# A minibinder against a bacterial pyridoxamine 5'-phosphate oxidase domain

The surface to be covered spans a helix bearing aromatic side chains, neighbouring strands, and loops rich in aspartate. It belongs to a bacterial pyridoxamine 5'-phosphate oxidase N-terminal domain-containing protein, and its partner is a helical minibinder of 81 residues.

Target: MTAKLKKEIFAYFKQTQPVYLATNDGNEPRVRPVTLIWFEEKFWIATGSSDAKVKQLFSNDNIEFCLPIKDDKNMGYIRGAGIAEIMEDLVTRTKIADNIEFIKHFWQDPSDPDFVLLHIDLQEIEYLPIGQMLATRMKI

Starting binder: DEDDEDDEEFEKLVEKAIKEAYKKYGKEIKKAKKDKNYEKLISKIAKYVFDKLPTDDPKDRRIIRKYLKQLFAAKGLYYYF

Modelled complex:
Amino acid sequence: MTAKLKKEIFAYFKQTQPVYLATNDGNEPRVRPVTLIWFEEKFWIATGSSDAKVKQLFSNDNIEFCLPIKDDKNMGYIRGAGIAEIMEDLVTRTKIADNIEFIKHFWQDPSDPDFVLLHIDLQEIEYLPIGQMLATRMKI
Amino acid sequence: DEDDEDDEEFEKLVEKAIKEAYKKYGKEIKKAKKDKNYEKLISKIAKYVFDKLPTDDPKDRRIIRKYLKQLFAAKGLYYYF
Repeated sequence: MTAKLKKEIFAYFKQTQPVYLATNDGNEPRVRPVTLIWFEEKFWIATGSSDAKVKQLFSNDNIEFCLPIKDDKNMGYIRGAGIAEIMEDLVTRTKIADNIEFIKHFWQDPSDPDFVLLHIDLQEIEYLPIGQMLATRMKI
Repeated sequence: DEDDEDDEEFEKLVEKAIKEAYKKYGKEIKKAKKDKNYEKLISKIAKYVFDKLPTDDPKDRRIIRKYLKQLFAAKGLYYYF
């Protein structure tokens, strides 16, 4: 992926934004909206330990998220595929919770065992630019 | 089991607190829907409910998060965890 194309794609990522996250439940796909966090050039997701997606990720850590993008007339998307890693490191969990406002309103203490922080090791992007007919798929 | 009855009573308190927050932040809800930006609204509602129902019990805190998640989904406030 060229440096110019990477800058174009990554300009769509906000510190927090809704995306659709796909996970695996055995042979069955599951999908739901999540908040994707872009912080310190890494992707994160905060979730609860009792959420079904957490059990699914223990069994199969492959994921894909879809970020729809649009202007007034046209649509496109960014699909990110990779691996979800559960972050047990308290330093990392504290740093994310301190910098991402909504997290502390749900989990007041970053050591709360109900707080699950995922790091997304992004491996592949499929990009359909707004208004274009063809998507480009690229490894990272 | 006996924990289920205590949970049911706490769940009613959570539902009540959520309804109060929804009435309190009616203007913010309308603005969030117009702007399609729910982060601040979600944070305000969550803060209100946790402040109204202070608890250090992890089970109680998980119940609050469950109901907040369900409310946000049901109201189309697509900010999920």

All structures and effects on binding described here are computed by a predictive model, not measured. Each variant changes the best binder so far, called the baseline.

## Helix 2 and the tail

The first variant changes binder alanine 46 to valine in helix 2 and tyrosine 79 to phenylalanine in the C-terminal tail. Neither original residue has contacts to describe, because the starting design cannot be placed reliably on the target.

The variant scores above the start and becomes the baseline. Val46 rests against target His105 and Phe106, and Phe79 against target Phe102 and Phe106. Greater hydrophobicity plausibly suits this aromatic patch, though neither change can be credited alone.

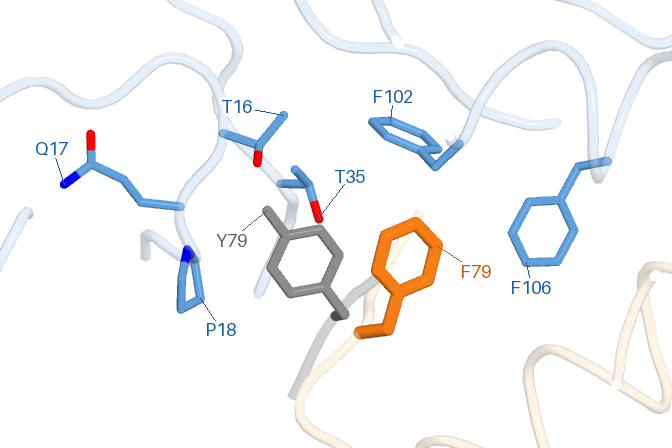
Tyrosine 79 to phenylalanine, with the old side chain gray, the new one orange, and target residues including Thr35, Phe102 and Phe106 blue. Throughout, dashed lines are the polar contacts of just the one model drawn; the discussion ignores those that don't recur across predictions.

## Helix 3 and the acidic loops

Arginine 65 to leucine replaces a helix 3 residue that hydrogen-bonds to the target's Phe106 backbone, lies against Phe106 and Trp107, and forms salt bridges with Asp112 and Asp114. Computed binding falls sharply, and no dependable pose remains. Leucine offers neither charge nor side-chain hydrogen bonds, which probably explains the loss.

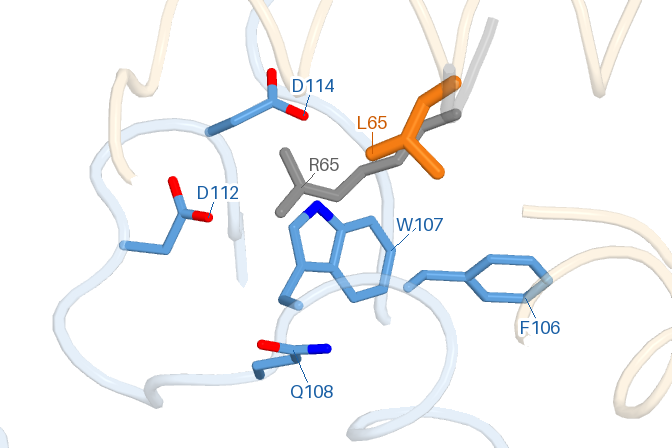
Arginine 65 to leucine, beside target Phe106, Trp107, Asp112 and Asp114.

One turn away, arginine 62 to alanine trims a side chain that touches target Asp114. The ranking is essentially unchanged, and the baseline stays. Alanine still meets Asp114, suggesting that the charge is dispensable here. Elsewhere, binder Lys36 comes near the like-charged target Lys70.

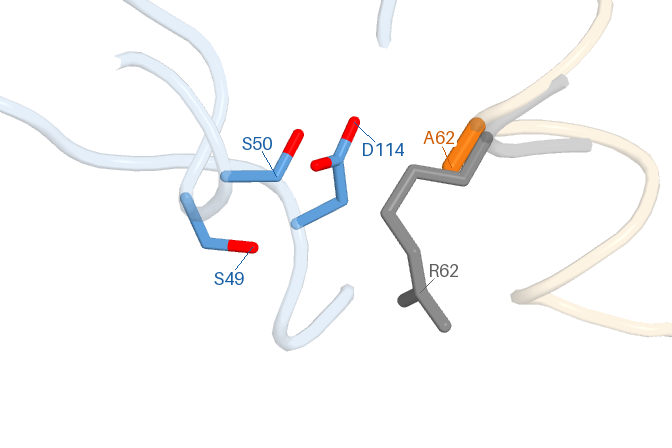
Arginine 62 to alanine, with target Ser49, Ser50 and Asp114.

Arginine 62 to threonine puts a small, branched, polar residue at the same contact with target Asp114. This variant scores about level with the baseline and is not kept. Threonine preserves the contact, so a long side chain seems unnecessary.

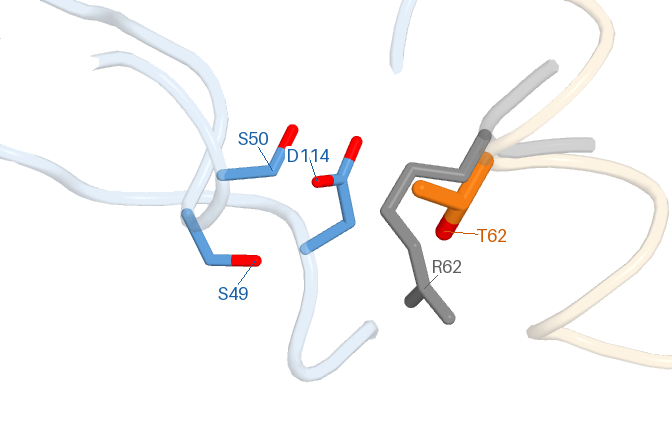
Arginine 62 to threonine, near target Ser49, Ser50 and Asp114.

Arginine 62 to asparagine offers target Asp114 an amide instead. The design ranks lower, and its placement becomes uncertain. Lost charge or length is an unlikely cause, given alanine and threonine, and the contacts supply no other explanation.

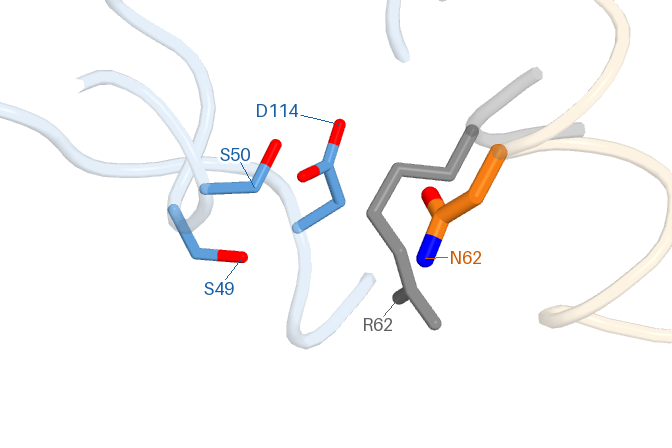
Arginine 62 to asparagine, alongside target Ser49, Ser50 and Asp114.

## Around the target's aromatic helix

Serine 43 to aspartate is paired with phenylalanine 81 to histidine. In helix 2, Ser43 touches and hydrogen-bonds to target His105, while the tail's Phe81 lies against target Phe106 and Trp107. The modelled interface deteriorates severely, leaving no reliable pose. The new charge, the more polar ring, or both could be responsible.

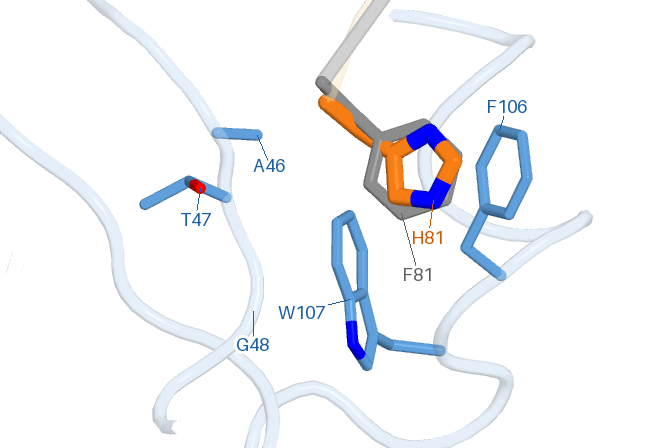
Phenylalanine 81 to histidine, with target Ala46, Thr47, Gly48, Phe106 and Trp107.

In helix 3, arginine 62 to methionine accompanies lysine 69 to arginine. Arg62 touches target Asp114, and Lys69 forms a salt bridge with target Asp51 near target Lys53. The pair scores far below the baseline and cannot be positioned with confidence. A bulkier charged group may fit poorly at position 69, but methionine's share is unknown.

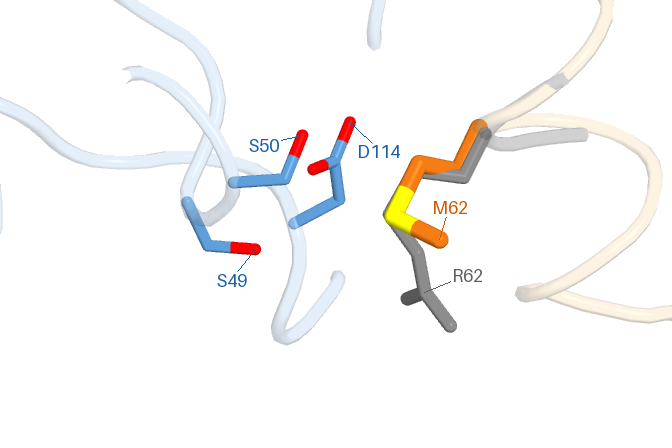
Arginine 62 to methionine, beside target Ser49, Ser50 and Asp114.

Serine 43 to aspartate now appears alone, replacing the residue hydrogen-bonded to target His105. It is predicted to destabilize the complex, and the pose is again unresolved. Repulsion from nearby target Glu101 is a plausible cause. The loss is smaller than with the earlier pair, suggesting that histidine at binder position 81 adds harm.

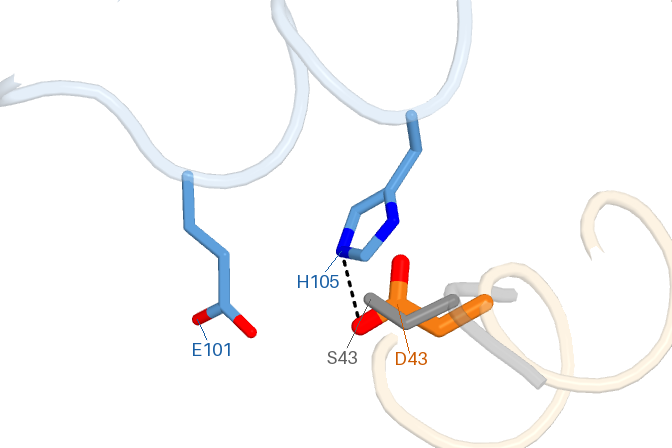
Serine 43 to aspartate, near target Glu101 and His105.

Serine 43 to isoleucine trades the same polar contact with target His105 for a branched hydrocarbon. Computed binding goes up, and the change is carried forward. Ile43 spans target Glu101, Phe102 and His105, so broader packing appears to outweigh the hydrogen bond. Meanwhile, binder Arg62 gains a salt bridge to target Asp114, and binder Leu68 leaves target Phe106.

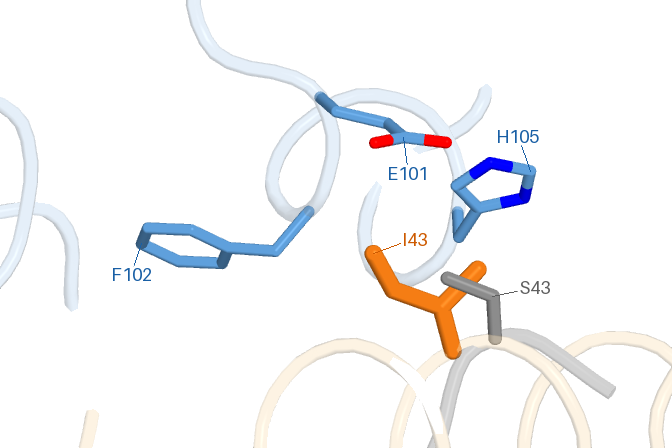
Serine 43 to isoleucine, with target Glu101, Phe102 and His105.

## The binder's helices, near and away from the target

Aspartate 6 to glutamate lengthens a helix 1 residue that has no lasting contact with the target. The ranking hardly moves, and the baseline stands. Glutamate likewise finds no steady partner, consistent with a position outside the interface.

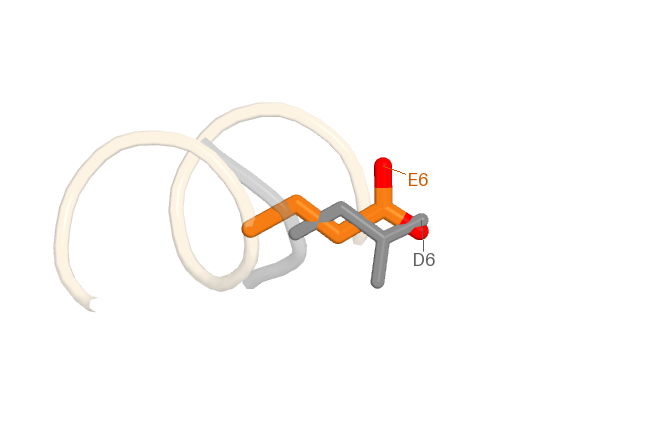
Aspartate 6 to glutamate, with no target residue close enough to draw.

Phenylalanine 50 to tyrosine adds a hydroxyl to a helix 2 ring that leans on target Gln108. The variant scores below the baseline. Tyrosine hydrogen-bonds to the target's Phe106 backbone but gives up the Gln108 contact, and the new bond apparently does not repay the lost packing.

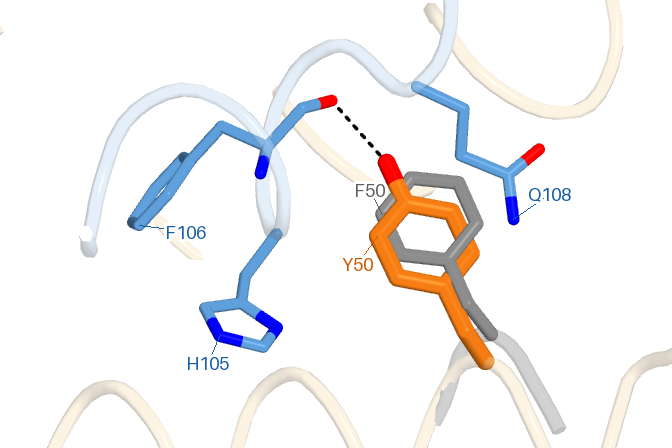
Phenylalanine 50 to tyrosine, beside target His105, Phe106 and Gln108.

Arginine 65 to glutamate and lysine 69 to leucine together alter helix 3, where Arg65 pairs with target Asp112 and Asp114, and Lys69 with target Asp51. The design ranks far lower and has no trustworthy placement. Setting an acid among aspartates while removing another salt bridge probably spoils the charge match, though the effects cannot be separated.

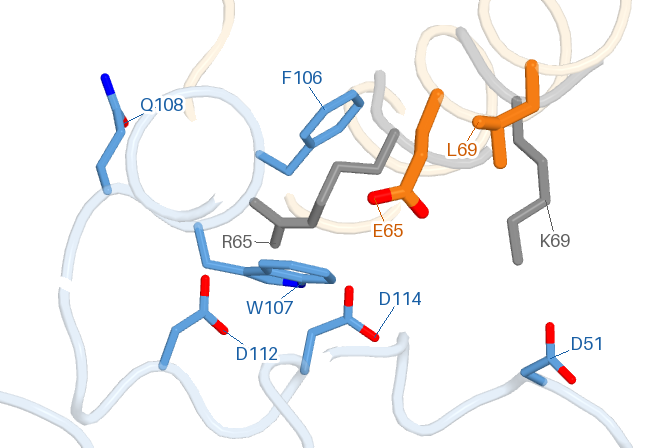
Arginine 65 to glutamate and lysine 69 to leucine, with target residues including Asp51, Asp112 and Asp114.

Isoleucine 42 to alanine shrinks a helix 2 side chain that sits against target Phe106. The modelled interface improves greatly, giving a new baseline. Ala42 only grazes that ring, and binder Arg65 gains a hydrogen bond to target Gln108. Binder Arg62 loses its salt bridge to target Asp114, and binder Tyr80 its backbone-to-backbone hydrogen bond with target Thr35. The smaller residue may let the binder settle around the ring, although the contacts alone do not explain so large a gain.

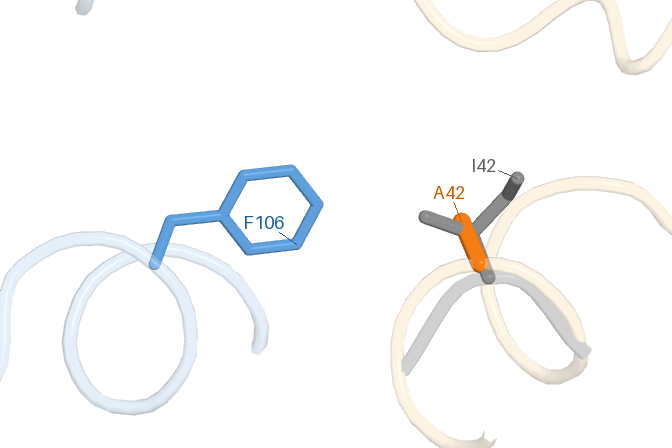
Isoleucine 42 to alanine, next to target Phe106.

Lysine 40 to proline changes a helix 2 residue with no persistent target partner. This variant ranks higher and becomes the baseline. Proline makes no steady contact either, so the effect is presumably indirect, perhaps a stiffening of the backbone early in the helix.

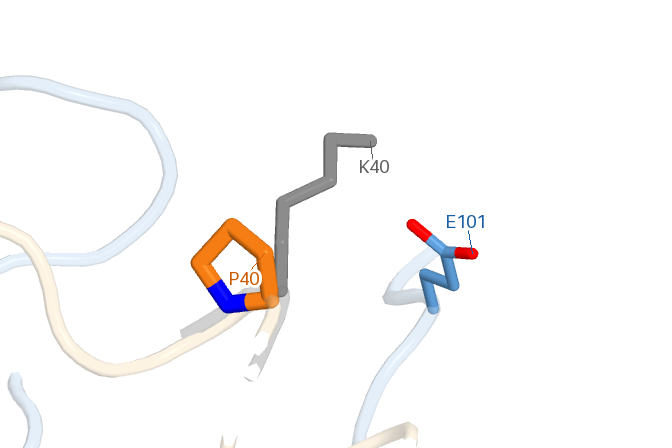
Lysine 40 to proline, shown with target Glu101.

Lysine 47 to glutamate reverses the charge of a helix 2 residue lying against target His105. Computed binding goes down. Glutamate keeps that contact and adds a hydrogen bond to it, and binder Tyr80 regains its backbone pairing with target Thr35. However, binder Phe50 and Phe79 part from target Gln108 and Thr35 respectively, and binder Lys69 approaches the like-charged target Lys53. These shifts seem to cost more than the bonds return.

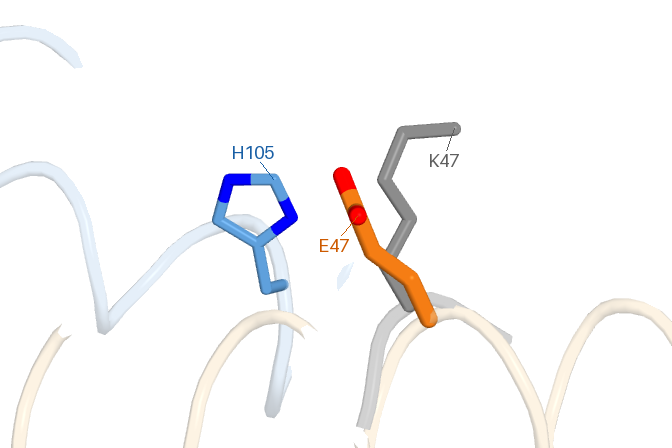
Lysine 47 to glutamate, beside target His105.

Arginine 65 to lysine retains the positive charge at a position contacting target Phe106, Trp107, Gln108, Asp112 and Asp114. The change is predicted to destabilize the complex strongly. Of those partners, lysine keeps only Phe106 and Asp114. Binder Asp56 and Arg61 pick up target Gln108, but binder Phe50, Phe72 and Phe79 each lose packing. Charge alone appears insufficient, since arginine's broad, flat guanidinium group can engage more neighbours than an amine.

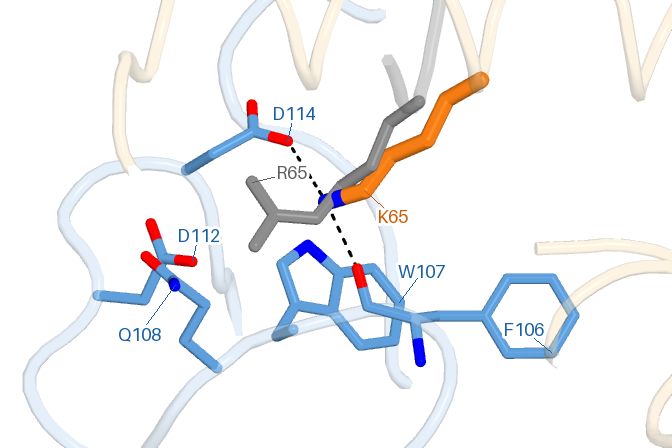
Arginine 65 to lysine, among target Phe106, Trp107, Gln108, Asp112 and Asp114.

Valine 14 to threonine introduces a hydroxyl in helix 1, at a site without sustained target contact. Computed binding holds about steady, and the change is not adopted. Threonine also stays off the interface, and its similar shape probably disturbs little.

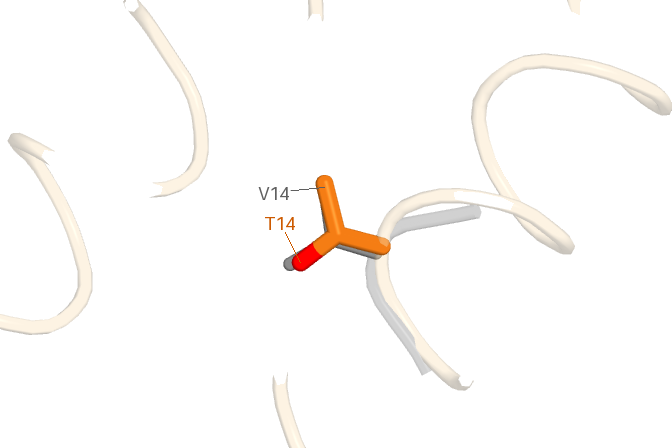
Valine 14 to threonine, with no target residue within drawing range.

## The edges of the interface

Phenylalanine 50 to tryptophan is combined with arginine 61 to glutamine. Phe50 rests on target Gln108, while Arg61, in helix 3, only brushes target Gln108, Asp109 and Asp112. The variant scores far below the baseline.

Trp50 hydrogen-bonds to the target's His105 backbone, and Gln61 skims target Asp112. Binder positions 50 and 65 both lose target Gln108, binder Phe79 leaves target Thr35 as Tyr80 regains its backbone pairing there, and binder Lys69 nears target Lys53. As with tyrosine, a larger, more polar ring may fit badly, but the glutamine could also contribute.

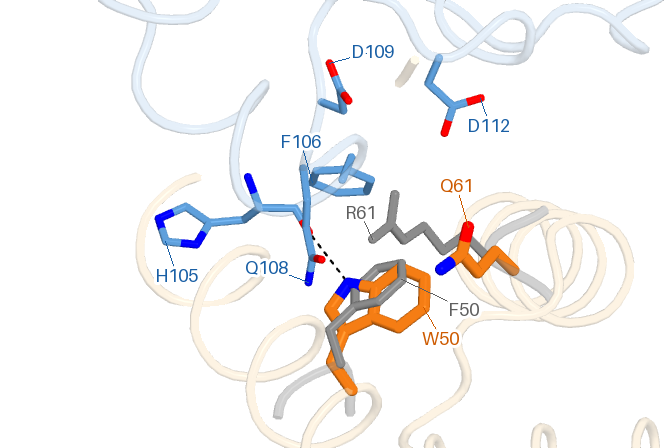
Phenylalanine 50 to tryptophan and arginine 61 to glutamine, with target His105, Phe106, Gln108, Asp109 and Asp112.

Tyrosine 80 to valine alters a tail residue that covers target Pro18, Pro33 and Val34 and makes a backbone hydrogen bond to target Thr35. The modelled interface deteriorates greatly. Valine adds a backbone pairing with Thr35 but packs only against Pro33. Binder Arg65 also loses target Gln108, and binder Phe79 loses target Thr35. A broad ring seems necessary to span these strands.

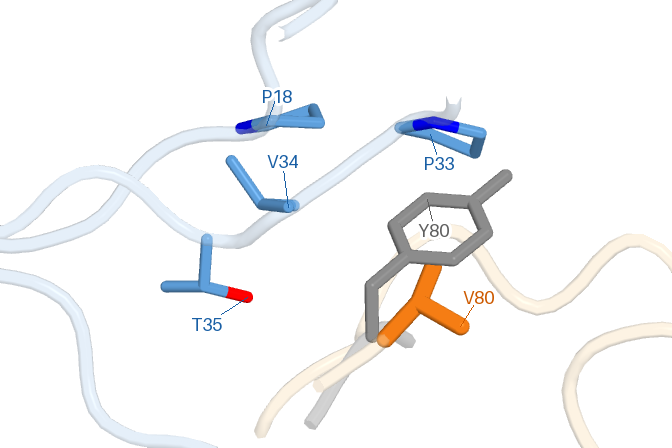
Tyrosine 80 to valine, beside target Pro18, Pro33, Val34 and Thr35.

## The whole interface

The best design carries Pro40, Ala42, Ile43, Val46 and Phe79. It ranks far above the start, and its interface is predicted with confidence.

Final binder: DEDDEDDEEFEKLVEKAIKEAYKKYGKEIKKAKKDKNYEPLAIKIVKYVFDKLPTDDPKDRRIIRKYLKQLFAAKGLYFYF

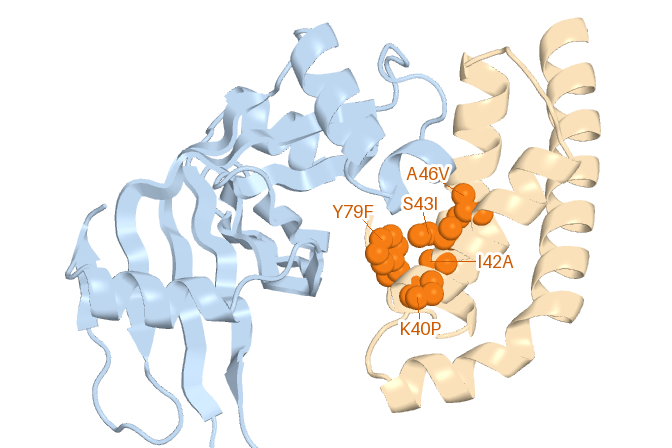
The final complex, with the target pale blue, the binder pale orange, and side chains that differ from the start as orange spheres.

The predictions favor a binder that surrounds target Phe102, His105 and Phe106 with hydrophobic side chains. Binder Ile43, Val46, Phe72, Phe79 and Phe81 provide that cover, helped by a small residue at 42 and, indirectly, proline at 40. At the edges, the preferred rings are binder Phe50 against target Gln108 and binder Tyr80 across the target's strands.

For the acidic loops, the predictions favor arginine specifically at binder position 65, reaching target Asp112 and Asp114. Binder Lys69 pairs with target Asp51, although its contribution is never isolated. Binder position 62 accepts arginine, alanine or threonine. The predictions disfavor asparagine there, acids at binder positions 43 and 47, a larger or more polar ring at 50, and a small side chain at 80. On this surface, an added hydrogen bond is not expected to make up for lost packing.